Nanobody design against a Latilactobacillus head-tail connector protein

The site on this Latilactobacillus head-tail connector protein posed a problem of mixed chemistry. Its helices offered aromatic and aliphatic side chains alongside charged ones, so a nanobody had to cover greasy surface without leaving polar groups buried and unpaired. Every structure here, and every gain, loss or tie, was a computational estimate rather than a measurement.

Target sequence: MADERIAEILETVKMNLRIDWKDDDGLIKHKIKRSFKYFETITGATLDFDDDSAELELLLERVRYDWNNALDDFEVNFKREIFALIMTKAVEAEPNGED

Starting nanobody: QVQLVESGGGLVQPGGSLRLSCAASGFTFSPNIMGWYRQAPGKQRELVARFSSDGLTAYADSVKGRFTISGDNAKNTVYLQMNSLKPEDTAVYYCNAEWVILGGDPAVYSYWGQGTQVTVSS

The two are predicted to dock like this:
């Protein structure tokens, strides 16, 4: 994900969490990057996280749960939405993982 | 060893029907998702339909209204009912099973069957 896009998402996260200080920007960016990797891992797809997309909305919620030390509850509360995303994102070209 | 056993492929005329089956075995816990992909000669493998253990489904636009995926979670088996078949549906159809592991270290494990040929020709 490009640094410019991470900065845009950071501002959205800060607005949603009512954070107006800069001291935690590094920590919040780390949480954004972790959540980006999380969704690309579970879908097996490259995701755009376009404004108003389902993946962006889920990422913002996961970061919020992470920020509030409640990350264990994210998957419980959003399981349906997570699997809806997984089901609609096509695996491209080559199969993931073989045995 | 995970095994996926496909059946039901064959030769049919346009407008005909086929029903594919895929049974999964060789694991200690059931997959979250099973589905069907297809690959025509010279083309990339594409999603046809997916079925989750919770009953969610997804379809490629090209097959909506003609194909129906269903599952029997107790048998770890997925079915693809293919109606109103067209020559464009000619491909090798591959069964896929996925284990989606959520949590702090998420992972997806994906296994494929050998494929079954579907040929739609007059």
């Amino acid at each position: 994900m490009a640094d410019e896009r991470i900065a845009e998402i950071l501002e959205t996260v800060k607005m949603n969490l009512r954070i107006d200080w800069k001291d935690d920007d590094g920590l919040i960016k780390h949480k954004i990057k972790r959540s980006f990797k999380y969704f690309e891992t579970i879908t097996g797809a490259t995701l755009d996280f376009d404004d108003d997309s389902a993946e962006l909305e889920l990422l913002l919620e996961r970061v919020r749960y992470d920020w509030n030390n409640a990350l264990d509850d994210f998957e419980v509360n959003f399981k349906r939405e997570i699997f809806a995303l997984i089901m609609t994102k096509a695996v491209e070209a080559e199969p993931n993982g073989e045995d | 060893q995970v095994q996926l056993v496909e059946s039901g492929g064959g030769l049919v005329q346009p407008g005909g029907s086929l029903r594919l089956s895929c049974a999964a075995s060789g694991f200690t816990f059931s997959p979250n998702i099973m589905g069907w992909y297809r690959q025509a000669p010279g083309k990339q493998r594409e999603l046809v339909a997916r079925f989750s253990s919770d009953g969610l489904t997804a379809y490629a636009d090209s097959v909506k209204g003609r194909f129906t995926i269903s599952g029997d979670n107790a048998k770890n088996t997925v079915y693809l009912q293919m109606n109103s078949l067209k020559p464009e549906d000619t491909a090798v159809y591959y069964c896929n099973a996925e284990w989606v592991i959520l949590g702090g270290d998420p992972a997806v494990y994906s296994y494929w069957g050998q494929g079954t040929q579907v040929t739609v020709s007059s």

Residues were numbered sequentially along each chain, not by an antibody scheme. Each variant was made from the working design, the best binder up to that point, and compared with it.

1. V100I lengthened a CDR3 valine that rested against target I42 and F83. Set against the working design, the variant was indistinguishable in predicted binding and was not kept. The isoleucine touched target F83 and I86 but no longer I42, apparently trading one hydrophobic contact for another.

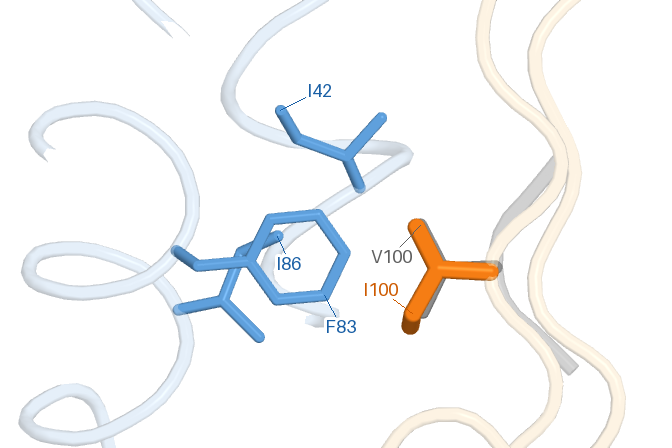
V100I beside target I42, F83 and I86, with the old side chain gray, the new one orange and target residues blue. In every panel, a dashed line is a polar contact in that particular model; a bond that most other predictions lack is treated as absent in the text.

2. R50Q and G103D were made together. R50, in CDR2, lay against target M87 and hydrogen-bonded to the I86 backbone, while the backbone of G103, in CDR3, bonded to target E75. The pair left predicted affinity about the same and was not kept. Both hydrogen bonds disappeared: Q50 retained M87, and D103 only grazed target Y38 and E75. New contacts may have compensated, including a bond from the binder's L102 backbone to target Y38.

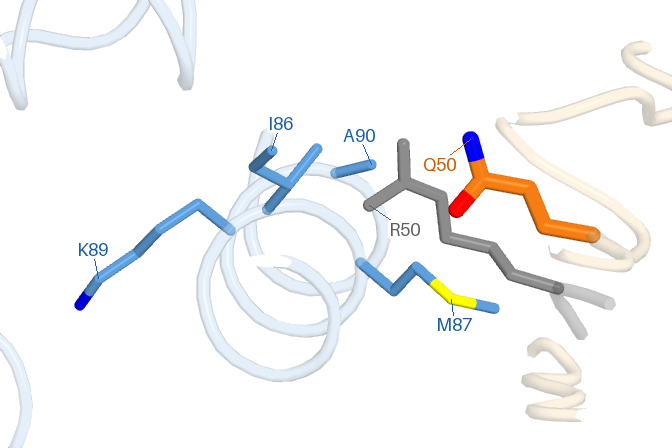
R50Q with target I86, M87, K89 and A90.

3. V108D and S110Q altered CDR3, where V108 contacted target I42 and S110 had no steady partner. The variant was predicted to leave the binder far less able to bind, and was dropped. No reliable pose emerged. Placing a carboxylate against isoleucine was a plausible cause, although the two changes were not separated.

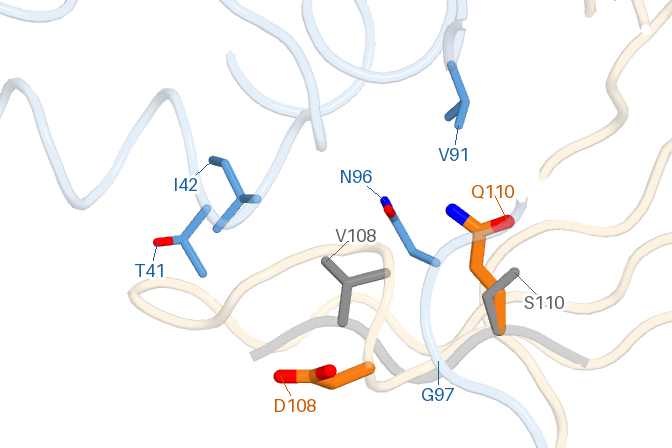
V108D and S110Q, laid onto the earlier design's pose, with target T41, I42, V91, N96 and G97.

4. V100W put tryptophan in place of the valine touching target I42 and F83. Predicted recognition of the target was far poorer than in the working design, which stood. The variant could not be placed with confidence. Since isoleucine had been tolerated, the indole was probably too bulky for this space.

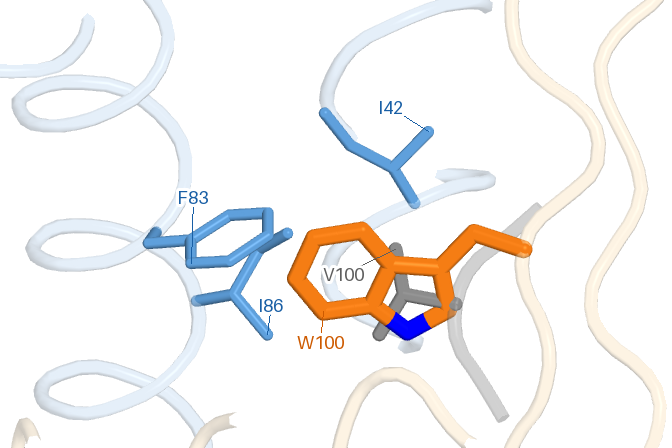
V100W with target I42, F83 and I86.

5. N32Q lengthened a CDR1 residue lying on target F83, and L102S replaced a CDR3 leucine lying on target I42 and E75. According to the prediction, the pair made the binder much worse at holding the target, and it was discarded. The binding pose was uncertain. Losing the leucine's nonpolar surface may have mattered, but so may crowding at F83.

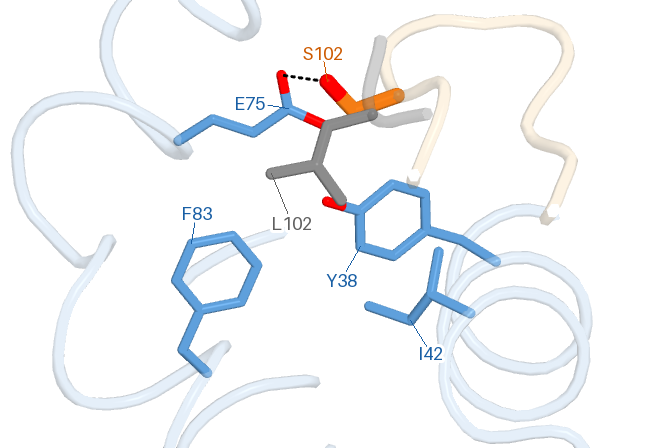
L102S with target Y38, I42, E75 and F83.

6. A58N replaced a CDR2 alanine whose methyl group met target M87. The binder bearing it was expected to stick less well than the working design and was set aside. The asparagine hydrogen-bonded to the target's M87 backbone and reached V91. That bond evidently did not make up for the snug methyl contact, perhaps because an amide is costly to strip of water.

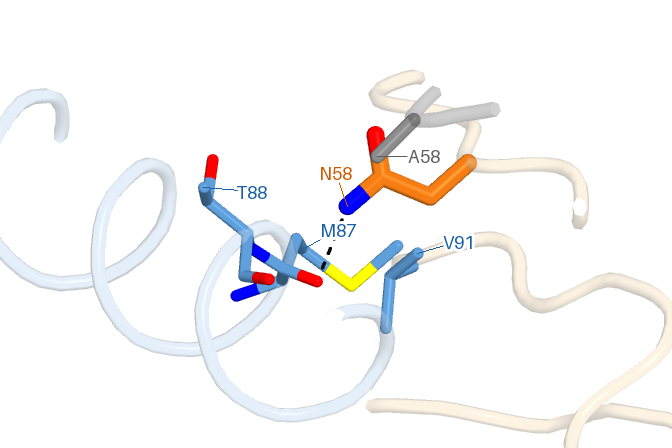
A58N with target M87, T88 and V91.

7. V100T exchanged one methyl of the valine on target I42 and F83 for a hydroxyl. Compared with the working design, its computed binding was far inferior, and valine stayed. No dependable pose was found. Threonine has nearly the shape of valine, so the likely problem was polarity among hydrophobic neighbors.

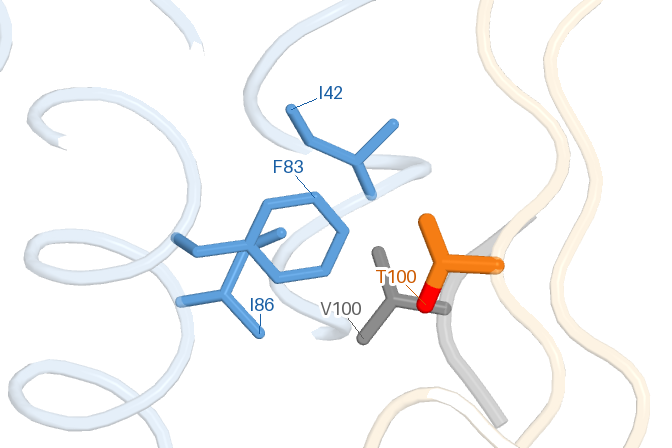
V100T with target I42, F83 and I86.

8. R50L replaced the arginine that touched target M87 and bonded to the I86 backbone. The change boosted predicted affinity, and this variant became the working design. Leucine gave up the hydrogen bond but kept M87, which binder I33 no longer touched. Two bonds appeared elsewhere, from the backbones of binder L47 and D54 to target E94 and R80, respectively. An uncharged, nonpolar side chain probably suited the methionine and let the surrounding residues settle.

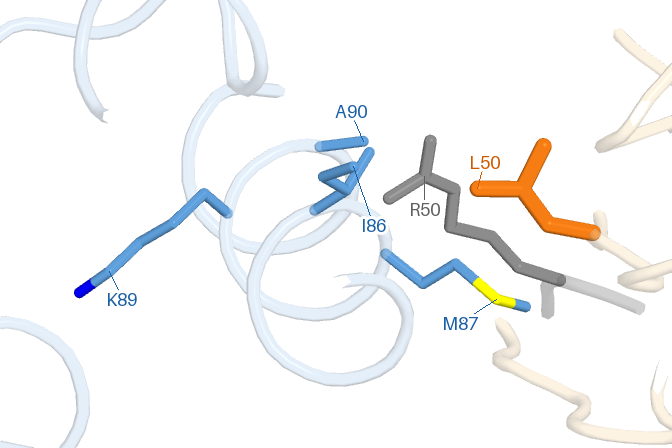
R50L with target I86, M87, K89 and A90.

9. L56A and P106A trimmed two side chains. L56, in CDR2, covered target R80, F83, A84 and M87, and P106, in CDR3, covered target Y38, T41 and I42. The variant was predicted to be less able to bind and was not carried forward. A56 only brushed M87, A106 retained just Y38, and binder D54 lost its bond to R80. Reduced packing was the likely cost, though neither change could be singled out.

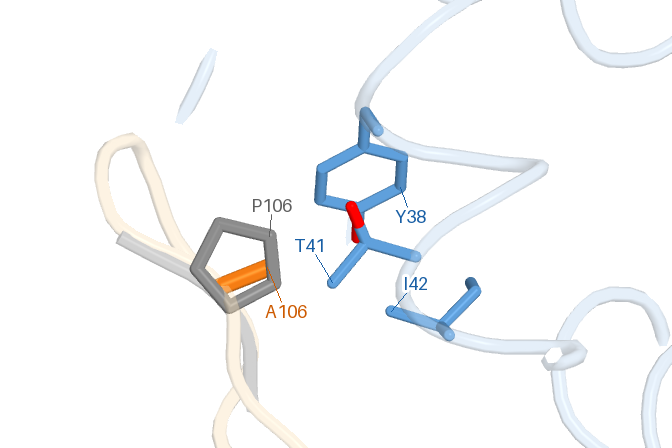
P106A with target Y38, T41 and I42.

10. V100F and L102R changed two CDR3 residues that shared target I42. V100 now also touched target F83 and I86, and L102 reached target E75. Modelled recognition was much poorer than in the working design, which was retained. No trustworthy pose resulted. Phenylalanine may have crowded the site, as tryptophan seemed to, or arginine may have brought charge too close to I42.

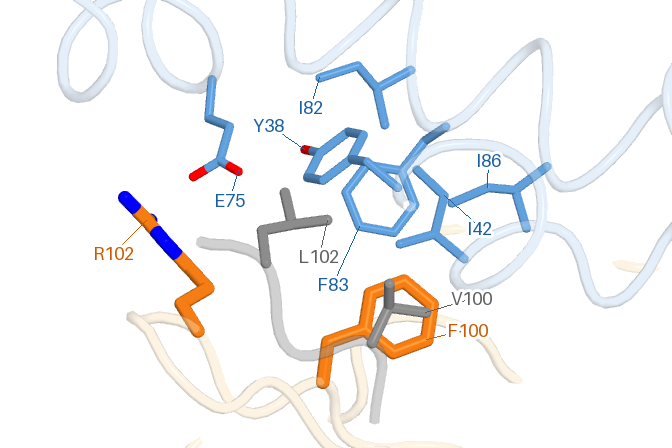
L102R and V100F, laid onto the earlier design's pose, with target Y38, I42, E75, I82, F83 and I86.

11. Y59E replaced a CDR2 tyrosine that skimmed target V91, and P106T replaced the proline on target Y38, T41 and I42. The prediction made this binder far worse at holding the target, and it was dropped. E59 still skimmed V91, T106 kept only T41, and binder L102 lost I42. Loosened CDR3 packing offered an explanation, but the added charge at 59 could also have contributed.

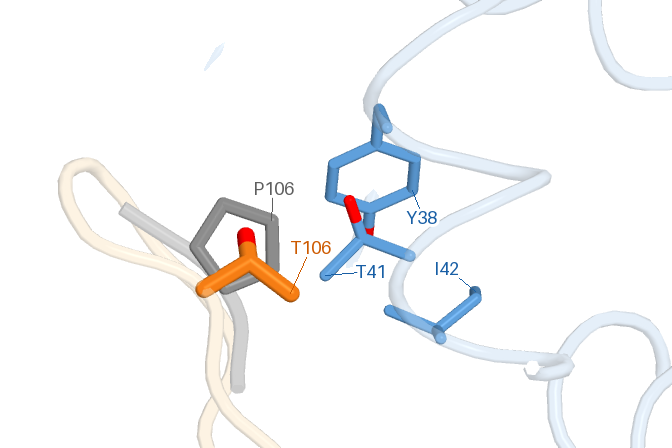
P106T with target Y38, T41 and I42.

12. A58G removed the methyl group that met target M87. The resulting binder was predicted to stick less well than the working design and was not adopted. Glycine made only glancing contact with target F83 and M87, and the pose shifted. Binder L50 and S52 took over F83 from N32 and I33, while L47 moved onto M87 and lost its bond to target E94. The methyl seemed to help hold the binder in register.

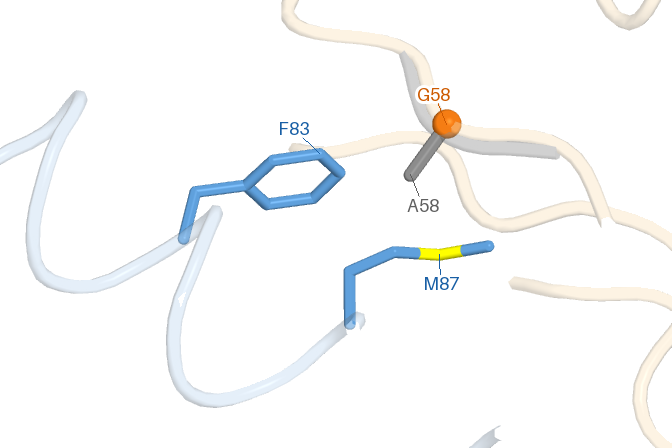
A58G with target F83 and M87, the old binder laid onto the new pose.

13. L50V shortened the leucine resting on target M87. Against the working design, its predicted binding was inferior, so leucine remained. Valine still touched M87, but the backbone bonds from binder L47 to target E94 and from binder D54 to target R80 vanished. Hydrophobicity alone was apparently insufficient, and leucine's reach or shape also mattered.

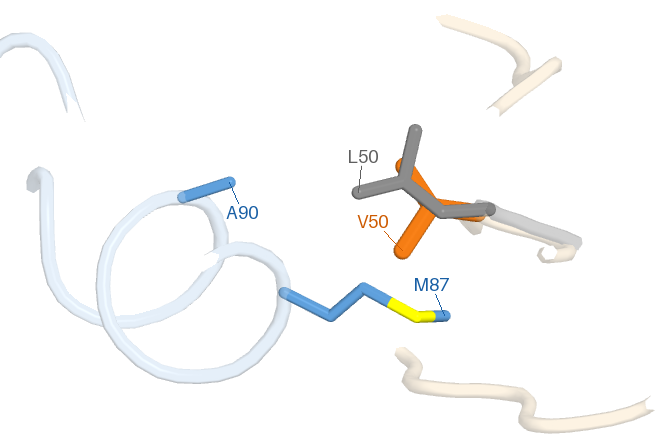
L50V with target M87 and A90.

14. L56Q put an amide in place of the leucine covering target R80, F83, A84 and M87. Predicted affinity was essentially unchanged, and the variant was not kept. Glutamine lost F83, retained the other three and hydrogen-bonded to the R80 backbone, while binder D54 gained a salt bridge with R80. The polar gains probably balanced the lost aromatic contact.

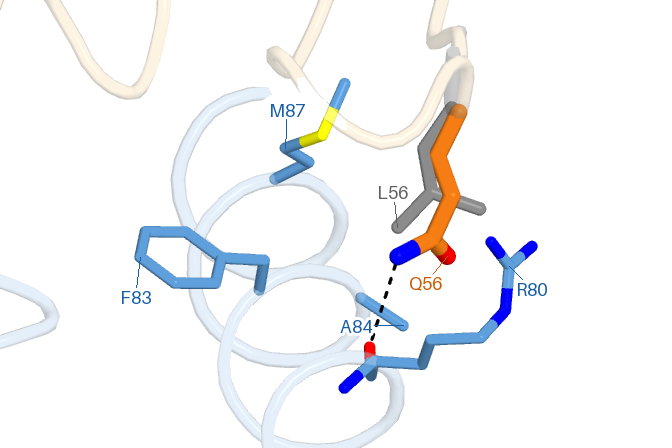
L56Q with target R80, F83, A84 and M87.

15. E98K and G104R placed positive charges at two CDR3 positions that had no stable contact with the target. The variant was predicted to be better able to bind and became the working design. K98 still had no steady partner, whereas R104 formed a salt bridge with target D72. That bridge was a plausible reason, though a more positive binder might also suit this acidic target, and neither change was tried alone.

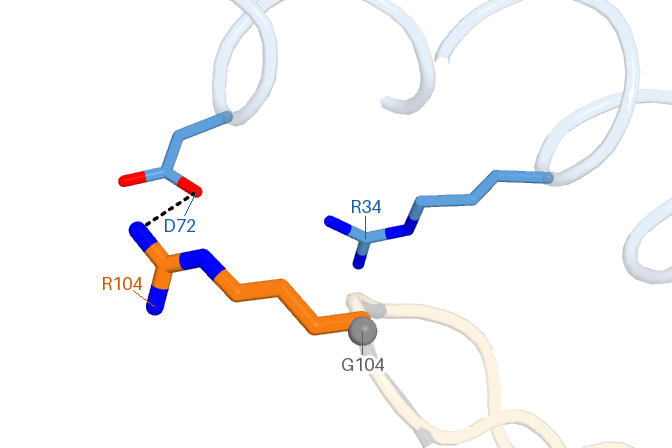
G104R with target R34 and D72.

16. P106E substituted glutamate for the proline on target Y38, T41 and I42. Computed recognition was poorer than in the working design, so the change was not taken up. The binder adopted a different pose, in which E106 formed salt bridges with target R34 and R62 and left all three of the proline's partners. The charge pairs apparently did not repay the loss of the original fit.

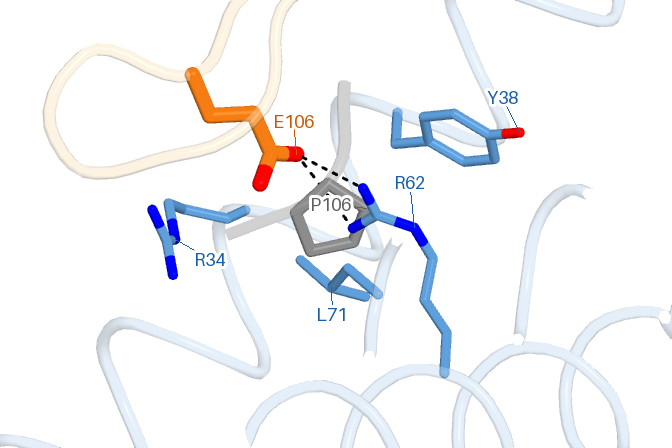
P106E with target R34, Y38, R62 and L71, the old binder laid onto the new pose.

17. S52A and A58N changed two CDR2 residues that both contacted target M87. By prediction, they made the binder much worse at holding the target, and both were discarded. A52 kept M87, but N58 only grazed target M87, T88 and V91. The pose shifted, with binder L56 losing target F83 and V100 losing target I42. A58N had already fared poorly in an earlier background, making it a suspect, though S52A may have added to the loss.

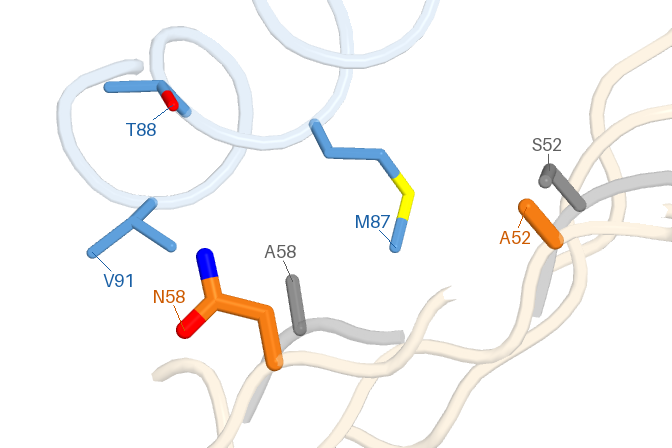
A58N and S52A with target M87, T88 and V91.

18. D54G and A58F replaced the CDR2 aspartate whose backbone bonded to target R80 and the alanine on target M87. This binder was expected to stick less well than the working design and was set aside. G54 had no lasting contact, and F58 lay on target V91 instead of M87. The ring may have been too large for alanine's place, but the lost R80 bond could equally have been responsible.

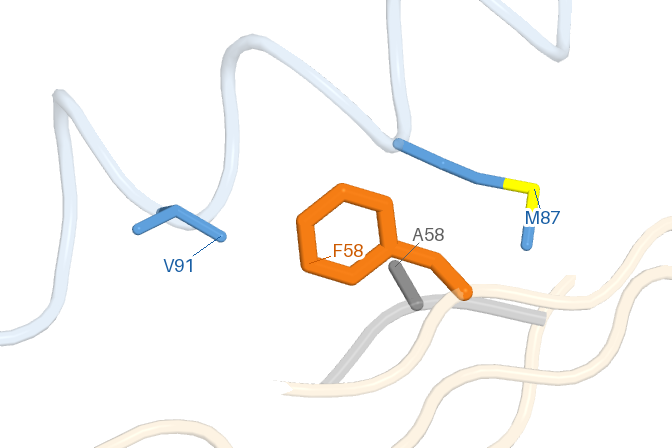
A58F with target M87 and V91.

19. L56Q and P106E were combined, replacing the leucine on target R80, F83, A84 and M87 and the proline on target Y38, T41 and I42. Set against the working design, the variant showed superior predicted binding and replaced it. Q56 again bonded to the R80 backbone. E106 now formed a salt bridge with target R34 while keeping all the proline's partners. Binder L102 gained target I82, and R104 gained a backbone hydrogen bond with R34. Since L56Q had been neutral in an earlier background and P106E unfavorable alone, the two may have cooperated, with Q56 steadying a pose that let glutamate both pack and pair.

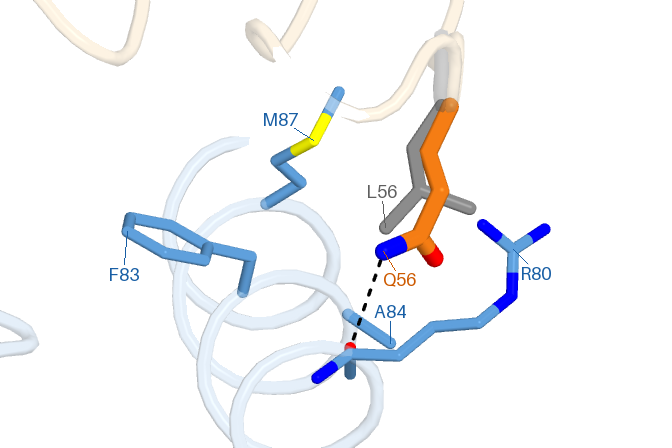
L56Q with target R80, F83, A84 and M87.

The best design overall carried R50L, L56Q, E98K, G104R and P106E. It had a confidently modelled interface and was predicted to bind far better than the starting nanobody.

Final nanobody: QVQLVESGGGLVQPGGSLRLSCAASGFTFSPNIMGWYRQAPGKQRELVALFSSDGQTAYADSVKGRFTISGDNAKNTVYLQMNSLKPEDTAVYYCNAKWVILGRDEAVYSYWGQGTQVTVSS

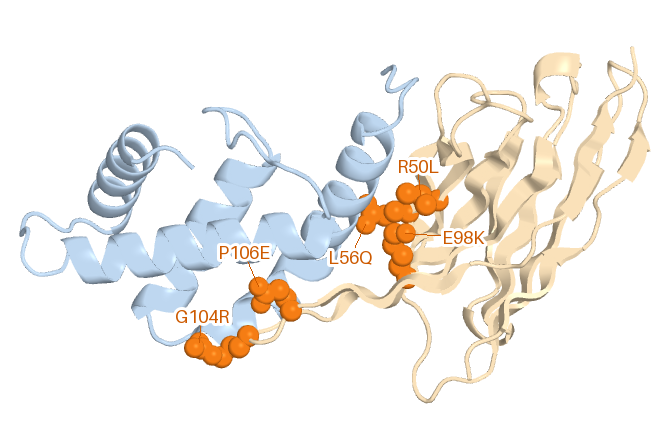
The whole final complex, with the target pale blue, the binder pale orange and side chains that differ from the start as orange spheres.

The predictions favored closely fitted nonpolar contacts on target I42, F83, I86 and M87. Binder position 100 suited valine or isoleucine, and L102 and V108 completed the cover over I42. Beside M87, leucine at binder position 50 did better than arginine or valine, and alanine at 58 outperformed every variant that replaced it. Binder N32 and I33 covered F83, while framework L47 extended the interface to target A90, V91 and E94.

Around this core, the predictions favored polar partners that preserved the packing: binder D54 and Q56 at target R80, and E106, in company with Q56, at target R34. The K98 and R104 pair was also favored, although R104's bridge to target D72 was not among the final contacts. The predictions argued against aromatic bulk or a hydroxyl at binder position 100, against changing the size of 58, and against hydrogen bonds or salt bridges gained by displacing existing packing. Variants with polar residues at 102 or 108 also fared very poorly, though each carried a second change.